Designing a minibinder against a bacterial toxin

The target is a bacterial toxin, or possibly one domain of it.

Target sequence: MNYRISNEAFNDLEKIWLYTFENWSLKQADHYFDLLINEIEYLSKNPESGKDYSKIRKGYCRSRVKSHFIFYKINLKDKEIEIIRILHQQMDISTRLDE

The binder has 82 residues and meets the target with two helices.

Starting binder: MKSEKQEKKKRKIEIVKLYAKLLPKISKRIVEKAFKLIKELKSKDVSSETRKSIIEKIIELLESLPEMVKKLLRMVLEVISQ

A model of the two together, with the target as the first chain:
């Protein structure tokens, strides 16, 4: 499948890169960014590998990379996944998905 | 019927778009951090060992900028060559 990154997920990626850069190093920020991109690519090839999140938010799937969750939807008609949000595990997930 | 090669190329294009949007923001933050470190060098309270460490950090930050550009350009060339 193909994948698409929403504007909100792009902003999440930017914030994660900046946070990692500010608190650790440039090398760590680039490495963690690559881990997130690699998982997104893996999910596009294996969309069912994430966990069903429908009981909490209808139509959502979730995957984990280190301390972050990748929330995505599968669009079978268009044969693509959409990356909706990338949120730290300690965040108020319900509130952040409503933004 | 779509081939695996066509899907791989489309995913590469999406990554290129992502990097192209992020690179200016990343570069700005790196430069801002470098300027903050330069201000620390102007402080009279900085020891010789601390001064050397700050200079090394500044050099590392500034040297990383061309590598990010090279990474983006290489990705663009891979997409165009397919």
């Amino acid at each position: 499948m193909n994948y698409r990154i929403s504007n909100e997920a792009f902003n999440d990626l930017e914030k994660i890169w900046l946070y990692t850069f500010e608190n650790w190093s440039l090398k760590q920020a680039d490495h963690y960014f690559d881990l997130l991109i690699n998982e997104i690519e893996y999910l596009s090839k294996n969309p069912e590998s994430g966990k069903d999140y429908s009981k909490i938010r209808k139509g959502y799937c979730r995957s984990r990379v280190k301390s972050h969750f990748i929330f995505y939807k599968i669009n079978l008609k268009d044969k693509e996944i959409e990356i909706i949000r990338i949120l730290h595990q300690q965040m108020d997930i319900s509130t952040r998905l409503d933004e | 019927m779509k081939s695996e090669k066509q899907e791989k190329k489309k995913r590469k294009i999406e990554i290129v778009k992502l990097y192209a949007k992020l690179l200016p923001k990343i570069s700005k933050r790196i430069v801002e951090k470098a300027f903050k470190l330069i201000k620390e060098l102007k402080s009279k309270d900085v020891s010789s060992e601390t001064r050397k460490s700050i200079i090394e950090k500044i050099i590392e930050l500034l040297e990383s900028l061309p590598e990010m550009v090279k990474k983006l350009l290489r990705m663009v060339l891979e997409v165009i060559s397919q």

The site is mostly helical. It offers hydrophobic side chains, including F10, L13, W17, F21, L26, F33 and I37, among charged ones such as E14, E22, D34, E41 and K45. The structures here are modelled, so every effect on binding is a prediction, not a measurement.

All substitutions are in the binder. Each mutant is made from and compared with the working design, the best one so far.

1. Binder L61, in the second helix, rests against target F21. What happens with L to H at position 61? Result: The mutant is less likely to bind, by the model, and is set aside. It has no reliable placement on the target, so contacts cannot explain the loss.

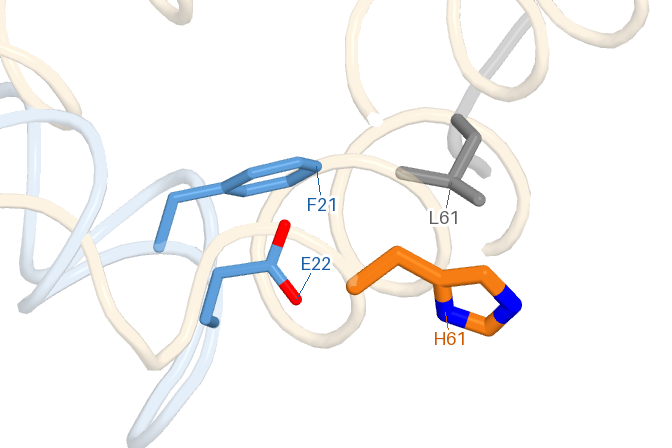
L to H at position 61, overlaid on the earlier pose near target F21 and E22, with the old side chain gray, the new one orange and target residues blue. Each close-up shows one of several predicted models, with close polar atoms joined by dashes; a bond that most other predictions lack is treated as absent in the text.

2. Binder L22, in the first helix, touches target F10, E14 and F33, while L61 touches target F21. What about L to M at position 22 with L to K at position 61? Result: The modelled interaction gets weaker, and the pair is dropped. The binding position is uncertain, and either substitution could be responsible.

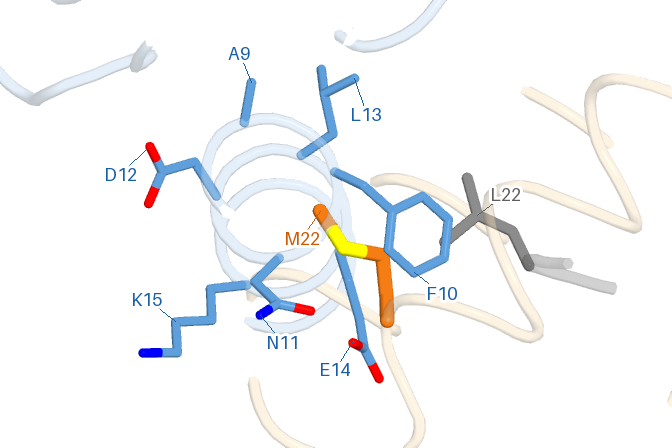
L to M at position 22, overlaid on the earlier pose near target F10, L13 and E14.

3. Binder M68 lies against target W17 and L26. How does M to K at position 68 fare? Result: It comes out behind in the prediction, so methionine stays. No dependable pose emerges, but a charge is plausibly costly between these hydrophobic neighbours.

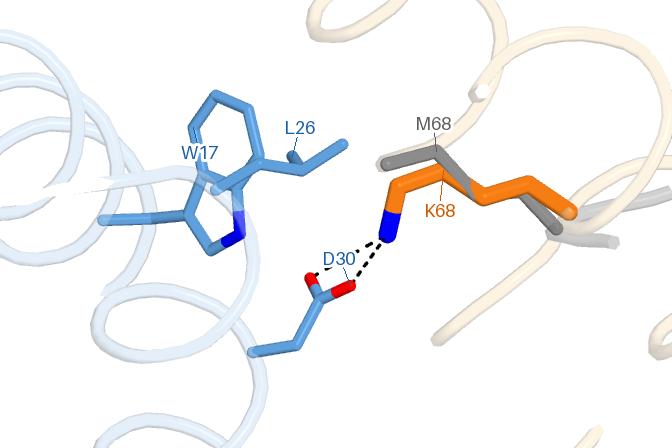
M to K at position 68, with target W17, L26 and D30.

4. Binder L61 still contacts target F21. What does L to D at position 61 do? Result: The model makes binding less likely, and leucine stays. The placement is unreliable, though aspartate might both cover the ring poorly and repel nearby target E22.

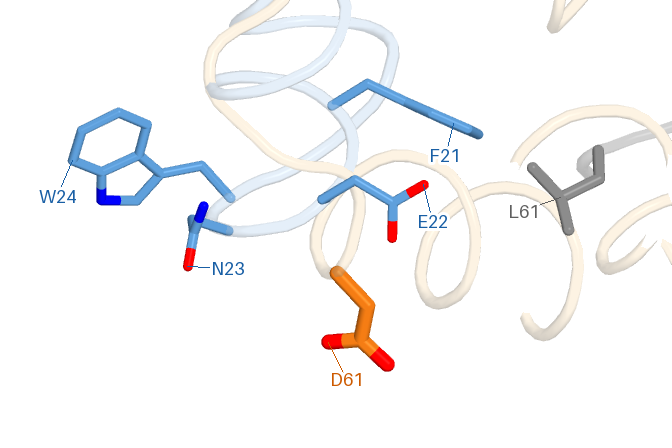
L to D at position 61, overlaid on the earlier pose near target F21 and E22.

5. Binder I15 touches target I37 and E41, and binder S64 touches target L26. What follows from I to V at position 15 with S to A at position 64? Result: The mutant comes out ahead in the prediction and becomes the working design. V15 keeps target I37, and A64 meets target F21. Elsewhere, binder E67 reaches target L26 and contacts with target Y3 fade. Small nonpolar side chains may let the helices settle differently, but neither substitution can be credited alone.

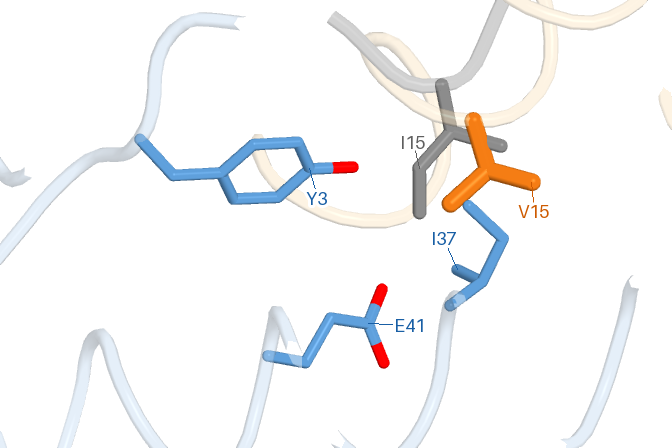
I to V at position 15, with target Y3, I37 and E41.

6. Binder E67 now leans on target L26. What is the effect of E to R at position 67? Result: The modelled interaction gets much weaker, so glutamate stays. Without a trustworthy pose, it is only a guess that the added bulk or reversed charge disturbs the fit.

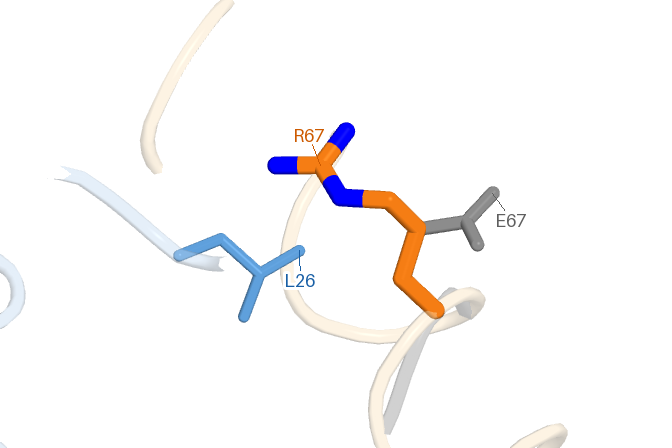
E to R at position 67, overlaid on the earlier pose near target L26.

7. Binder E63, in the second helix, has no lasting contact with the target. What about E to K at position 63? Result: The prediction is about level, and the working design is unchanged. Lysine also stays clear of the target, which probably explains why the charge matters little.

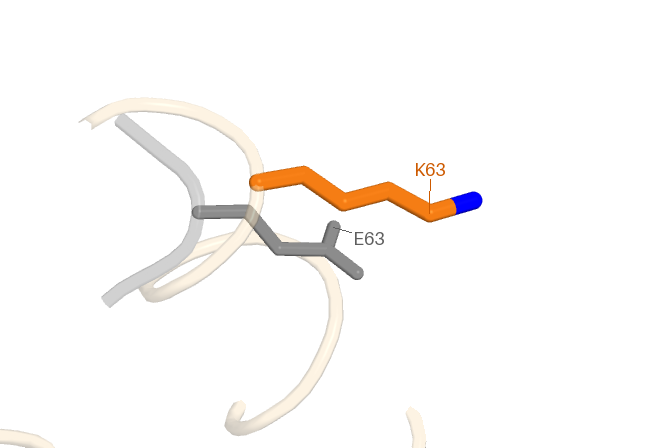
E to K at position 63, with no target residue close enough to draw.

8. Binder Y19 touches target F33, while binder R29 touches target L18 and forms a salt bridge with target E14. How do Y to Q at position 19 and R to Q at position 29 fare together? Result: The mutant is far less likely to bind, by the model, and is discarded. Its pose is uncertain. Losing the aromatic ring, the charge or both could be the cause.

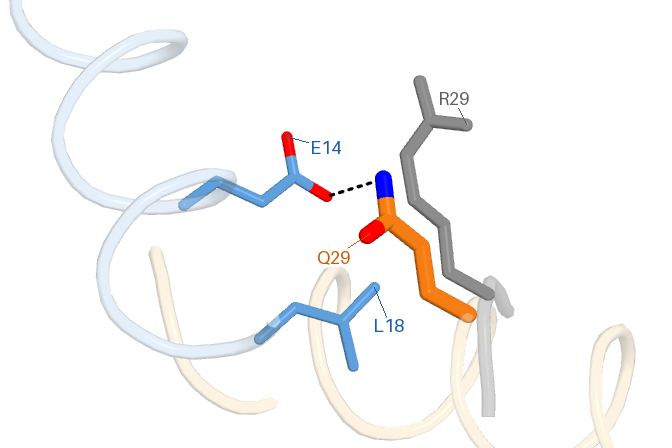
R to Q at position 29, with target E14 and L18.

9. Binder E67 still meets target L26. What happens with E to D at position 67? Result: This mutant falls behind in the prediction and is not kept. D67 makes no consistent target contact, and salt bridges elsewhere to target E14 and E22 disappear. Aspartate has the same charge but is one carbon shorter, so reach seems to matter.

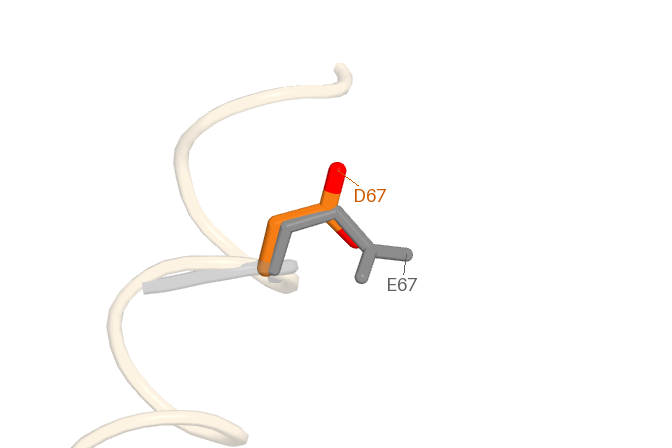
E to D at position 67, with the old binder overlaid on the new pose and no target residue close enough to draw.

10. In the current working design, binder L61 only grazes target F21. What does L to H at position 61 do here? Result: The modelled interaction gets stronger, and histidine is carried forward. H61 lies against target F21 and E22 and hydrogen-bonds to E22, a fitting role for a polar ring. The same substitution lost in mutant 1, so the intervening changes at positions 15 and 64 apparently alter what suits this spot.

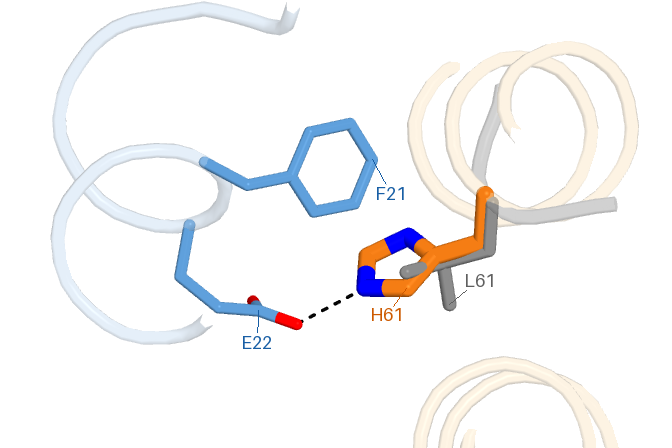
L to H at position 61, with target F21 and E22.

11. Binder L22 contacts target F10, E14 and F33, while binder D45 sits in a loop without steady target contact. What about L to I at position 22 with D to K at position 45? Result: The pair comes out far behind in the prediction and is dropped. I22 keeps target F10 and F33 but loses E14, and the new lysine finds no partner. The interface change is the likelier cause, though this mutant cannot separate them.

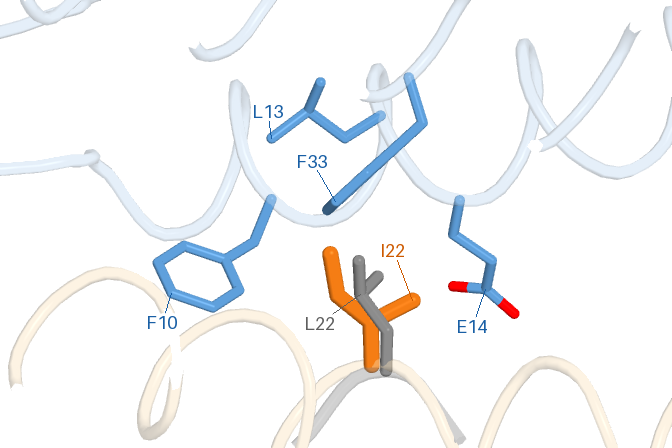
L to I at position 22, with target F10, L13, E14 and F33.

12. Binder R11 sits against target K45, a like charge, and binder I26 touches target W17 and L18. What follows from R to V at position 11 with I to S at position 26? Result: By the model, binding is much less likely, and neither is kept. No reliable pose is found. Serine may leave hydrophobic surface uncovered, but valine could also contribute.

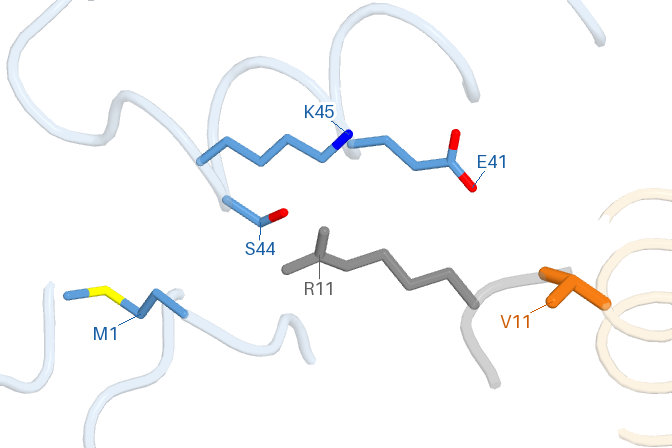
R to V at position 11, overlaid on the earlier pose near target E41, S44 and K45.

13. Binder R11 remains beside target K45, and binder A64 touches target F21. How do R to H at position 11 and A to G at position 64 fare? Result: The modelled interaction weakens greatly, and the pair is rejected. The placement is again doubtful. Glycine removes a methyl group and tends to loosen helices, although histidine's share is unknown.

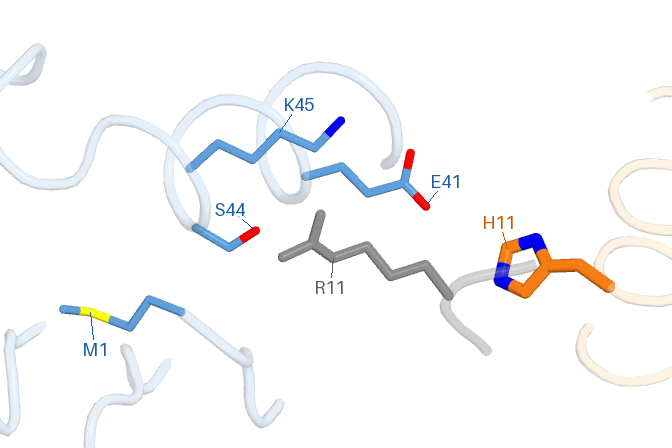
R to H at position 11, overlaid on the earlier pose near target E41, S44 and K45.

14. With binder R11 still next to target K45, what does R to Q at position 11 do alone? Result: The mutant is more likely to bind, by the model, and becomes the working design. Q11 contacts target E41, and binder A64 gains target L26. Glutamine probably relieves repulsion while remaining long and polar. Valine and histidine also remove the charge, but differ in shape and came with other substitutions.

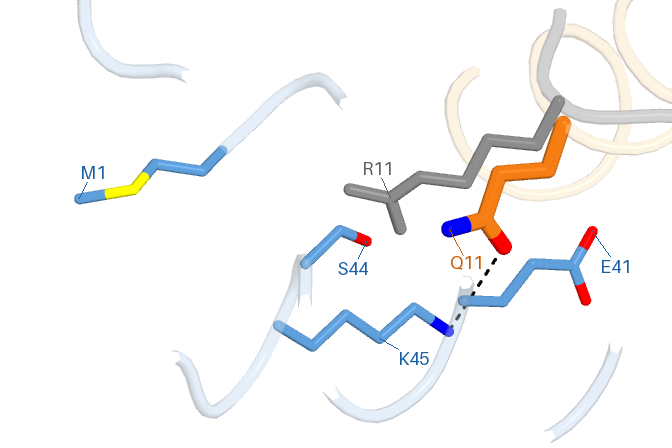
R to Q at position 11, with target E41, S44 and K45.

15. Binder L22 touches target F10, E14 and F33, and binder K25 touches target F10 and E14. What about L to I at position 22 with K to R at position 25? Result: The mutant lands far behind in the prediction and is set aside. I22 trades target E14 for L13. R25 keeps lysine's contacts, adding a hydrogen bond to target N11 and a salt bridge with E14. Those look favorable, so suspicion falls on isoleucine, shared with mutant 11.

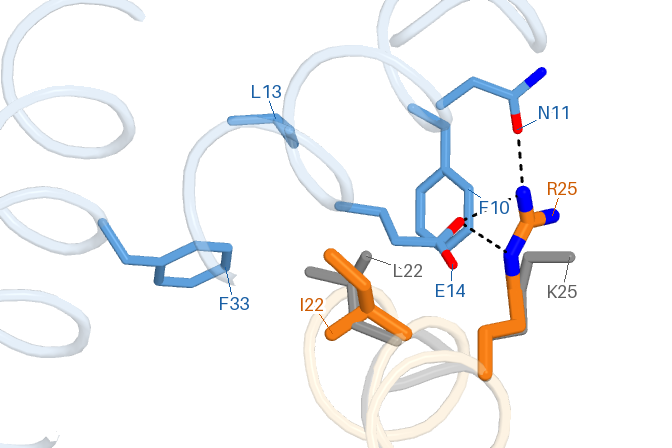
L to I at position 22 and K to R at position 25, with target F10, N11, L13, E14 and F33.

16. Binder K25 touches target F10 and E14, while binder E60 just brushes target F21. What happens with K to R at position 25 and E to R at position 60? Result: The modelled interaction gets stronger, and both are carried forward. R25 again bonds to target N11 and E14. R60 lies against target F21 and hydrogen-bonds to the backbone of F21 and W24. Arginine's reach and hydrogen-bond donors plausibly help, though the gain cannot be divided between the two.

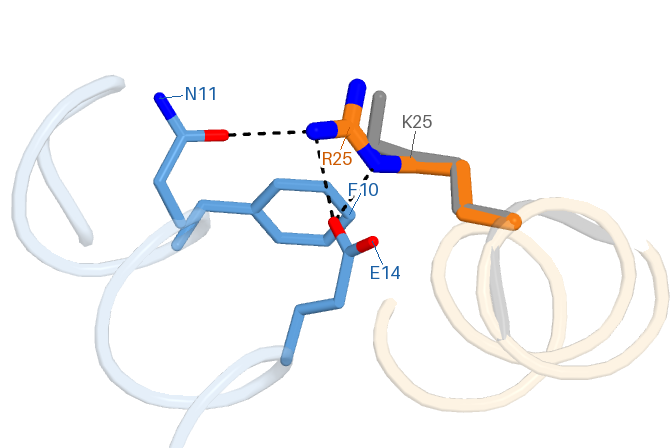
K to R at position 25, with target F10, N11 and E14.

17. Binder K21, in the first helix, rests against target F10. What is the effect of K to G at position 21? Result: The modelled interaction is about as strong as before, and lysine stays. G21 hardly reaches target F10, suggesting that this contact contributes little.

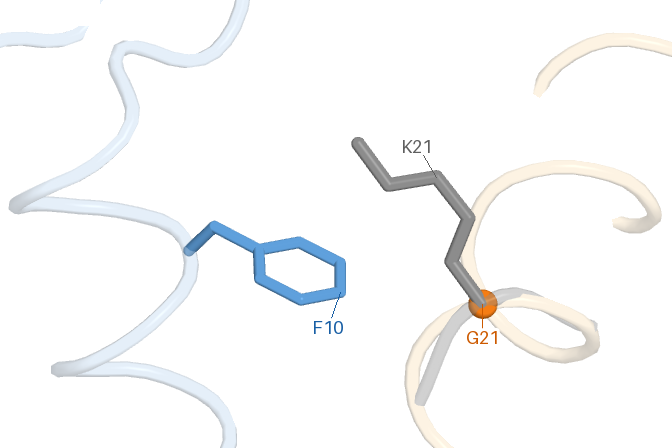
K to G at position 21, with target F10.

18. Binder L22 still meets target F10, E14 and F33. How does L to I at position 22 fare alone? Result: It is far less likely to bind, by the model, so leucine stays. I22 keeps those contacts and adds target L13, so its own contacts do not explain the loss. However, binder L18 loses target L13 and binder A64 loses target L26. Isoleucine branches nearer the backbone and may disturb the wider fit, which could also account for mutants 11 and 15.

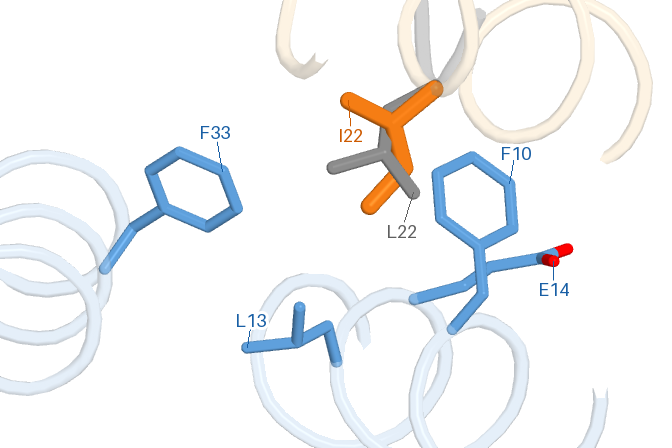
L to I at position 22, with target F10, L13, E14 and F33.

The best design overall is mutant 16, carrying the new residues Q11, V15, R25, R60, H61 and A64. It comes out far ahead of the start in the prediction, and its interface is modelled with confidence.

Final binder: MKSEKQEKKKQKIEVVKLYAKLLPRISKRIVEKAFKLIKELKSKDVSSETRKSIIEKIIRHLEALPEMVKKLLRMVLEVISQ

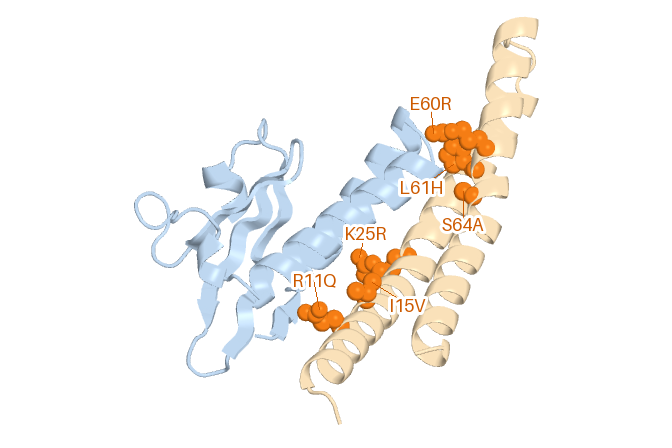
The whole final complex, with the target pale blue, the binder pale orange and side chains that differ from the start as orange spheres.

What does this target want? The predictions favor a close-fitting hydrophobic core. Binder V15, L18, Y19 and L22 cover the patch formed by target F10, L13, F33 and I37, with leucine strongly preferred to isoleucine at position 22. Binder I26, I30, A64 and M68 cover target W17, F21 and L26.

Around that core, the predictions favor polar side chains that reach a partner. Neutral glutamine at binder position 11 hydrogen-bonds to target K45, and glutamate at 67 reaches target L26. Arginine at 25 meets target N11 and E14, and arginine at 60 meets the target backbone, though their benefit is seen only jointly. Histidine at 61 suits target F21 and E22, but only once V15 and A64 are present.

The predictions argue against arginine at binder position 11, lysine at 68, arginine or aspartate at 67, and aspartate at 61 in the starting design. Paired losses also suggest caution about stripping the ring at 19, the hydrophobic bulk at 26, the charge at 29 or the methyl group at 64. Binder positions 21 and 63 tolerate the substitutions tried.